# Changing a minibinder against an RCK N-terminal domain-containing protein

Target sequence: MFVLIVGAGRVGSAVAKTALAAGHQVSVLDEDPLSHERLDVGEEGTWEDRGGRFTVGTALEIDALLEAGVEDADAFIAATDGDNTNLVIAQIAARRFQVERVIVRVMDPLRAAWYAEQGLETISPTAHAIDMFEKALGLD

Starting binder sequence: SEEEERRRELEERAERLDSKKLMAFIEAVMAKADEEDMEEILDLLHKIMRNLENYKEYVEKIRKIAGDNEEILKALEPFIEELEKLLAAQ

The two are predicted to dock like this:
């Protein structure tokens, strides 16, 4: 499948590398050109040598989403550091571009419930970490 | 560049918006606008997120599209108040 990942932080870049290794087509969009380096860490050859696609731009611009291939995307992952940004670009991917599967990273665990009410598939790393610490202490 | 730095600063301000009010507005639009109006309003919201300093222009366009849709207009006003508070707080 064609996977568009927005945000090449630690999570986004790791998922991108795993998806590409699994035989998917992977496009990454990040506003910081230095983020490209994360896609090369621990790999032979560049991201592009391995068949990956990387676009420098802000996901808050429709033209950047188009350049990154949002119109061809089967899956869209909003993994920027901004929860509000992730919410908005996820809605654009789902509603305007009709991407079949949209997954949103939510840094604020209280926001995760609100995102789920929108029908978006959410991943809340902080909520998972909180649950793990509470379980470790027997507070669940 | 100065242009990129300014845009980054504006994007950071957008992340301080109250997500609850943002989500309430999005929910009202998705529930009450037809497909064409929903797409246009979401595009205008995207522009607001990118350029908070010029939000009034985009808000007026949203009001025009909403027309007399009470649910959308009711959700829009708390969102505008949040924008104004954010831009005033420095």

All structures here are predicted, and every binding verdict is computed from their interfaces rather than measured.

## Mutant 1

Problem: Comment on whether Leu22 to Phe, in binder helix 2, favours binding.

Solution: It disfavours predicted binding, so Leu stays. Leu22 rests against the target's Asn84, Leu87 and Val88, whereas the mutant cannot be placed reliably. The ring may be too bulky for this spot.

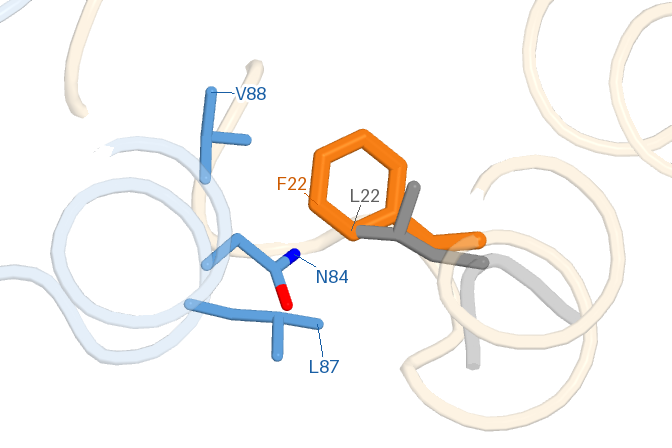
Leu22 to Phe near Asn84, Leu87 and Val88, with the old side chain gray, the new one orange and target residues blue. Here and below, any dashes link polar atoms that lie close in one sampled model; the text follows the consensus of the predictions, so the two can differ.

## Mutant 2

Problem: Would I regret ordering Glu15 to Thr, in binder helix 1?

Solution: Probably; predicted binding gets far worse. Glu15 hydrogen-bonds to the target's backbone from Asp83 through Thr85. The mutant has no dependable pose, perhaps because Thr is too short and lacks the carboxylate for that network.

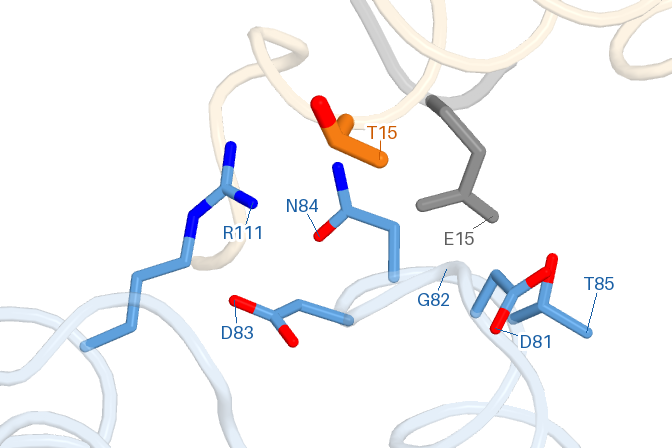
Glu15 to Thr near target Asp83, Asn84 and Thr85.

## Mutant 3

Problem: How should Met23 to Phe, in binder helix 2, rank against the working design?

Solution: Above it in predicted binding, so the change is kept. Met touches the target's Leu87 and Trp114. Phe also reaches Gln118 and Gln91, hydrogen-bonding to the latter through its backbone. Elsewhere, binder Glu35 gains a salt bridge to target Arg96, while binder Leu22 and His46 lose some contacts. The closer engagement of Gln91 plausibly helps.

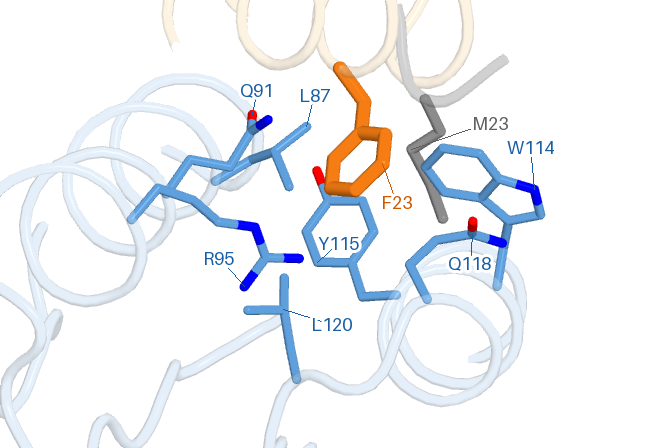
Met23 to Phe among target Leu87, Gln91, Trp114 and Gln118.

## Mutant 4

Problem: True or false: Leu17 to Arg, in the loop after binder helix 1, would cost binding.

Solution: True; the predicted loss is large, and no convincing complex emerges. Leu17 bonds to target Asn84 through its backbone, which Arg could also do, so the contacts leave the loss unexplained.

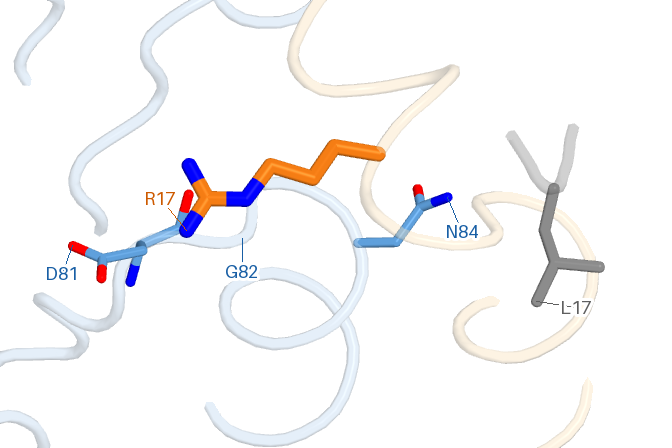
Leu17 to Arg, laid onto the earlier pose, near target Asp81, Gly82 and Asn84.

## Mutant 5

Problem: How does Glu39 to Phe, in binder helix 3, look for binding?

Solution: Poor; modelled binding deteriorates. Both residues touch target Ile62, but Phe gives up the salt bridge to target Arg96, which also loses its packing with binder Glu35. The ring apparently cannot compensate for the missing charge.

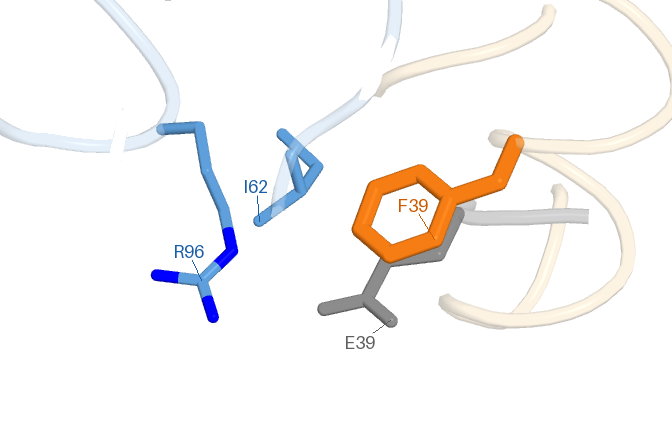
Glu39 to Phe near target Ile62 and Arg96.

## Mutant 6

Problem: Comment on whether Glu27 to Tyr, in binder helix 2, favours binding.

Solution: It is predicted to disfavour binding. Glu27 hydrogen-bonds to target Gln91 and pairs with target Arg95. Tyr merely leans on Arg95, and binder Phe23 loses its bond to Gln91 too. This polar patch seems to prefer a carboxylate.

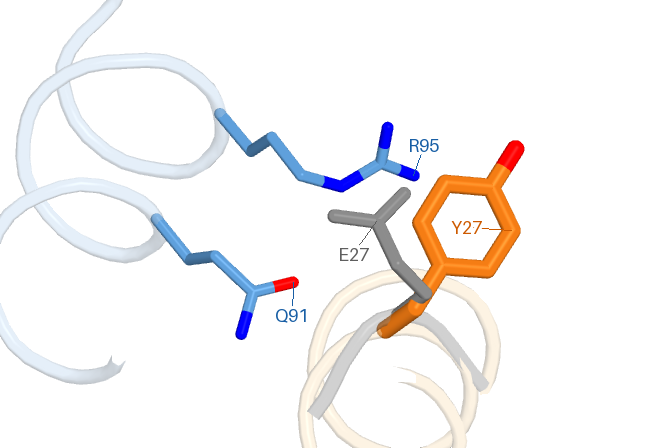
Glu27 to Tyr near target Gln91 and Arg95.

## Mutant 7

Problem: Is Leu17 to His, in the binder's loop, an order I'd regret?

Solution: Probably; computed binding falls sharply. As with Arg, the pose becomes uncertain, and Leu17's backbone bond to target Asn84 does not explain why. The greasy leucine may support the loop's shape in a way neither polar replacement can.

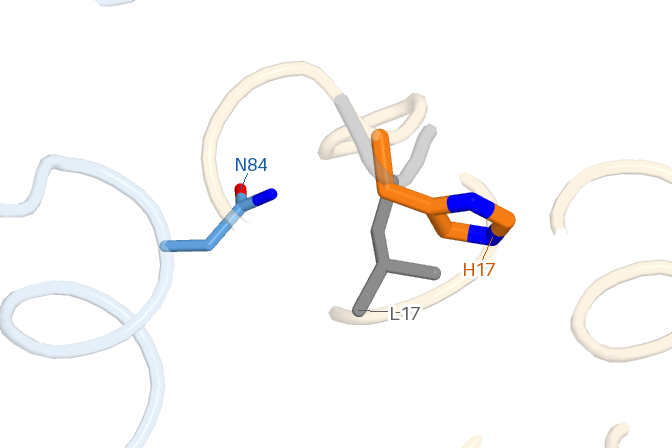
Leu17 to His near target Asn84.

## Mutant 8

Problem: Where should Leu42 to Phe, in binder helix 3, rank against the working design?

Solution: Below it in predicted binding. Either side chain meets target Ile92. Binder Leu17 gains a backbone bond to target Arg111, but binder Phe23 loses its bond to target Gln91. The larger ring may nudge the helices out of position.

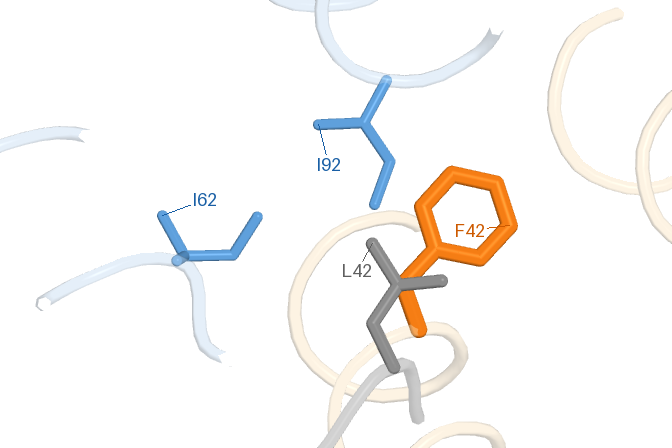
Leu42 to Phe near target Ile62 and Ile92.

## Mutant 9

Problem: True or false: Met38 to Glu, in binder helix 3, would cost binding.

Solution: False; predicted binding is about the same, and Met stays. Packing against target Arg96 becomes a salt bridge. Meanwhile, binder Glu39 approaches the similarly charged target Asp63, and binder His46 leaves target Thr58. These effects may cancel.

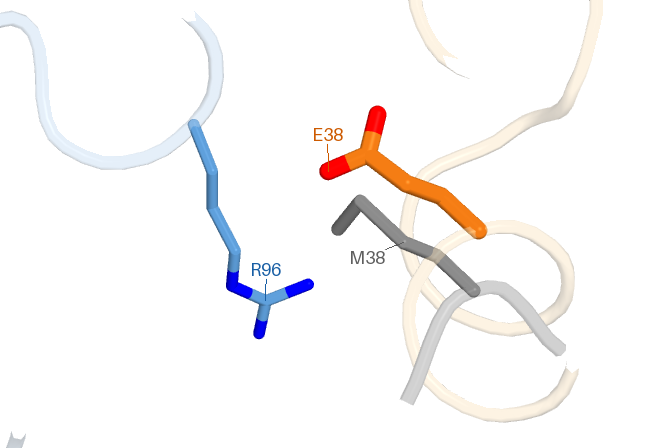
Met38 to Glu near target Arg96.

## Mutant 10

Problem: How does Phe23 to Asn, in binder helix 2, look for binding?

Solution: Unremarkable; modelled binding hardly moves, so Phe remains. Asn still touches the target's Leu87 and Trp114 and hydrogen-bonds to Gln91, although binder Glu27 loses its own Gln91 bond. A polar link can apparently make up for less packing.

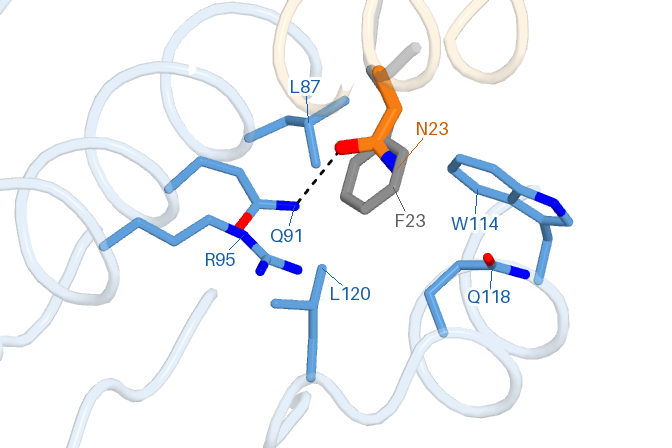
Phe23 to Asn among target Leu87, Gln91, Trp114 and Gln118.

## Mutant 11

Problem: Comment on whether Ala14 to Pro, in binder helix 1, favours binding.

Solution: It strongly disfavours predicted binding, leaving no trustworthy pose. Ala14 bonds through its backbone to target Asn84. Proline lacks an amide hydrogen and kinks helices, so it probably distorts this stretch.

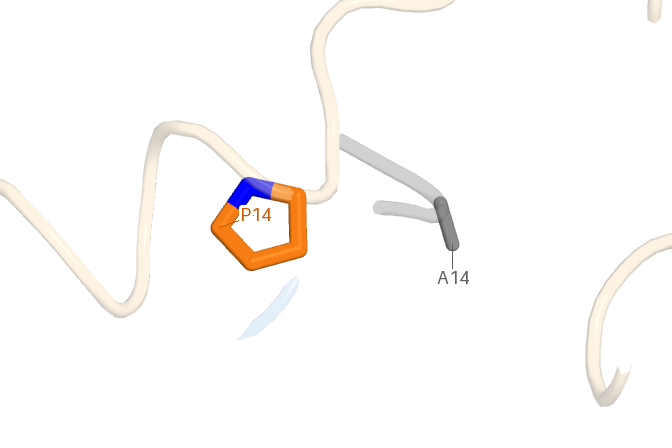
Ala14 to Pro, laid onto the earlier pose, with no target residue close enough to draw.

## Mutant 12

Problem: Would I regret ordering Leu22 to Gln, in binder helix 2?

Solution: Probably; binding is expected to be far worse. Leu sits against the target's Asn84 and Val88, which Gln only grazes. Binder Ser19 also loses its bond to Asn84, and binder Met49 leaves Val88. Together with the Phe result, this suggests a need for a medium-sized hydrophobic side chain.

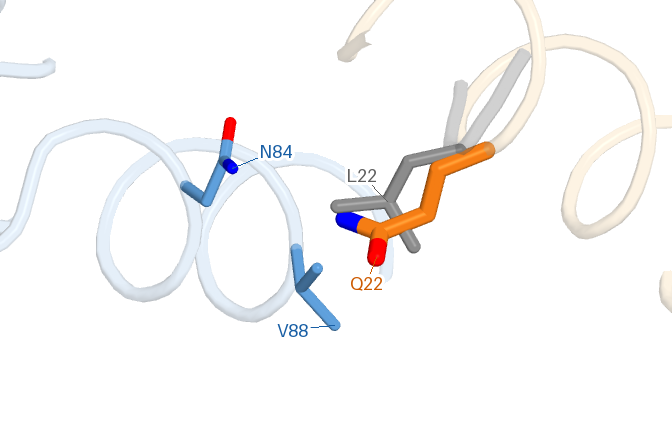
Leu22 to Gln near target Asn84 and Val88.

## Mutant 13

Problem: How should Phe23 to Leu, in binder helix 2, rank against the working design?

Solution: Below it in computed binding. Leu retains the target's Leu87, Trp114 and Gln118 but misses Gln91, as does binder Glu27's hydrogen bond. Phe and Asn both bond to Gln91 and outrank Leu, and Met also lacks that bond, so this link may matter more than hydrophobicity alone.

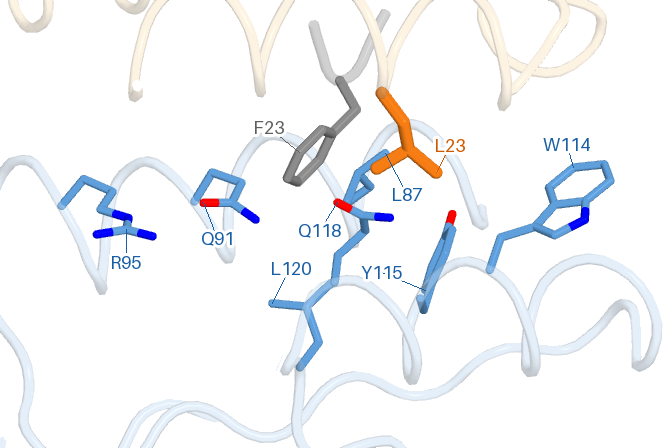
Phe23 to Leu among target Leu87, Gln91, Trp114 and Gln118.

## Mutant 14

Problem: True or false: Glu35 to Asp, in binder helix 3, would cost binding.

Solution: False; predicted binding is retained without improving, so Glu stays. The shorter acid stops packing against target Arg96 but keeps the salt bridge. Charge seems more important than length.

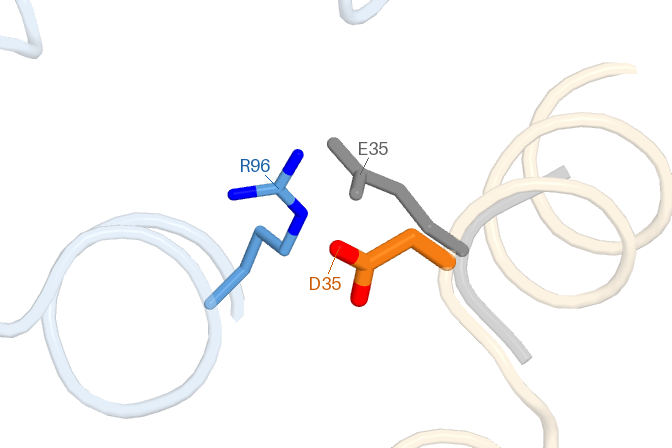
Glu35 to Asp near target Arg96.

## Mutant 15

Problem: How does Asp43 to Ser, in binder helix 3, look for binding?

Solution: Promising; predicted binding improves, and Ser joins the working design. Asp only brushes the target's Leu60, Glu61 and Ile62, whereas Ser hydrogen-bonds to Glu61. A neutral hydroxyl is likely a better neighbour for that acid than another negative charge.

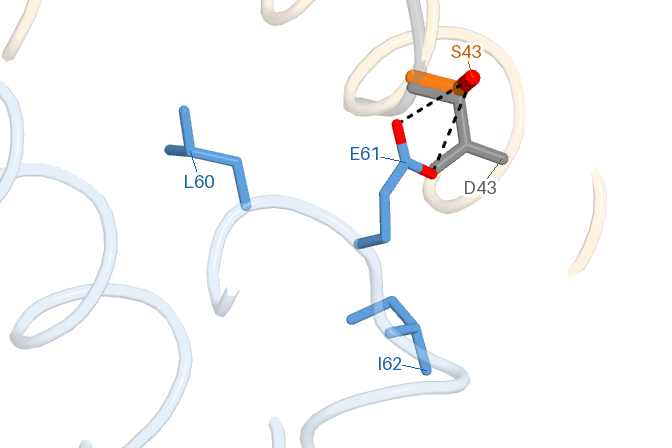
Asp43 to Ser near target Leu60, Glu61 and Ile62.

## Mutant 16

Problem: Comment on whether Met30 to Leu, in binder helix 2, favours binding.

Solution: It favours predicted binding and is carried forward. Leu keeps Met's contacts with the target's Ile92 and Arg95 and adds Gln91. Binder Met38 now reaches target Ile62, and binder Leu17 gains a backbone bond to target Arg111. The branched side chain may fit this helix face more snugly.

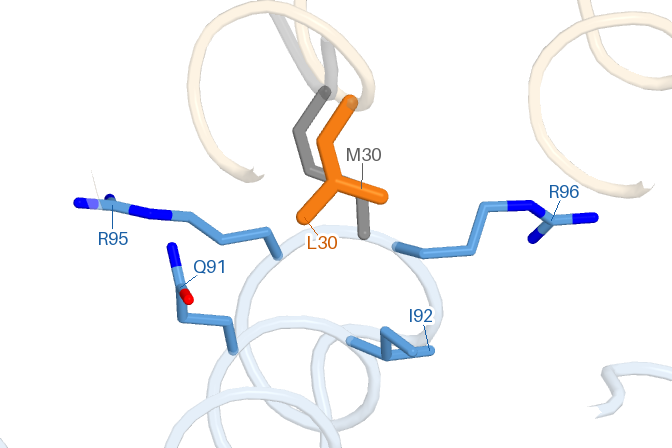
Met30 to Leu near target Gln91, Ile92 and Arg95.

## Mutant 17

Problem: Is Ile26 to Thr, in binder helix 2, something I'd regret ordering?

Solution: No, it improves modelled binding, and the working design takes it up. Ile touches the target's Val88 and Gln91, while Thr touches only Gln91, and binder Met38 loses target Ile62. These losses do not account for the gain.

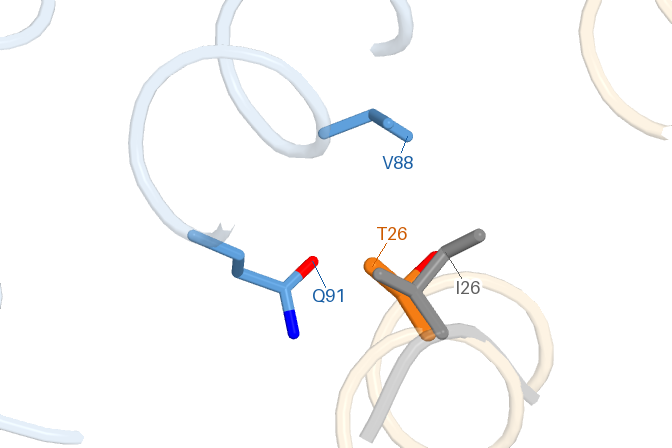
Ile26 to Thr near target Val88 and Gln91.

## Mutant 18

Problem: How should Glu35 to Asp, in binder helix 3, rank against the updated working design?

Solution: About level in predicted binding, so Glu again stays. Either acid pairs with target Arg96. Binder Met49 gains target Leu60, binder Leu45 loses target Val88, and binder Glu11 nears the like charge of target Glu31, with no evident net effect.

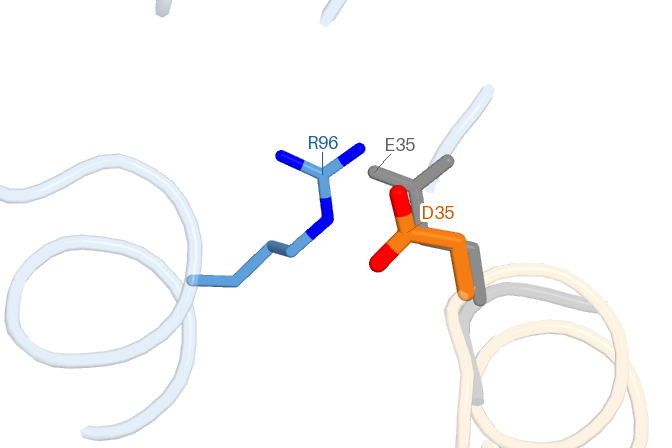
Glu35 to Asp beside target Arg96.

## What this target wants from a binder

The best design carries Met23 to Phe, Ile26 to Thr, Met30 to Leu and Asp43 to Ser. Its interface is confidently modelled, and its predicted binding is far better than the starting binder's.

Final binder sequence: SEEEERRRELEERAERLDSKKLFAFTEAVLAKADEEDMEEILSLLHKIMRNLENYKEYVEKIRKIAGDNEEILKALEPFIEELEKLLAAQ

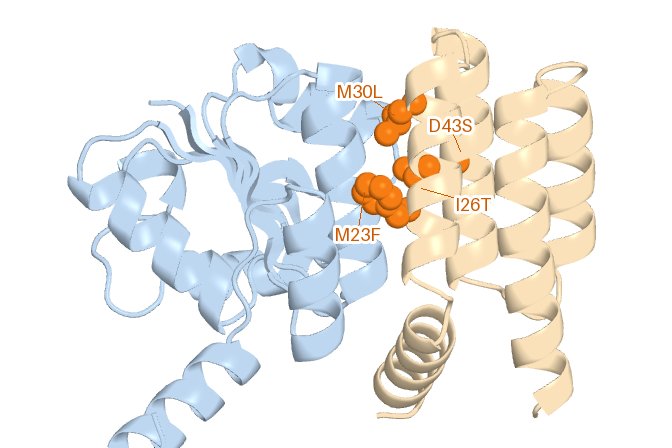
The final complex, with the target pale blue, the binder pale orange and the changed side chains as orange spheres.

Around the target's Asp83 and Asn84, the predictions favour keeping the binder's Ala14, Glu15 and Leu17, which supply a hydrogen-bond network along with Ser19.

Along the target helix bearing Val88, Gln91 and Ile92, they favour leucine at binder positions 22, 30 and 42, and the smaller, polar Thr at 26. Position 23 does best with a residue that both touches target Trp114 and bonds to Gln91, as Phe and Asn do.

The target's Arg95 and Arg96 are matched by Glu at binder position 27 and either acid at 35. Glu is also preferred to Phe at 39, although its salt bridge is absent from the final model. Beside target Glu61, a small neutral hydrogen-bond donor is favoured at binder position 43.

The predictions argue against Pro at binder position 14, Thr at 15, Arg or His at 17, Gln at 22, Leu at 23, and the aromatic rings tried at 22, 27, 39 and 42.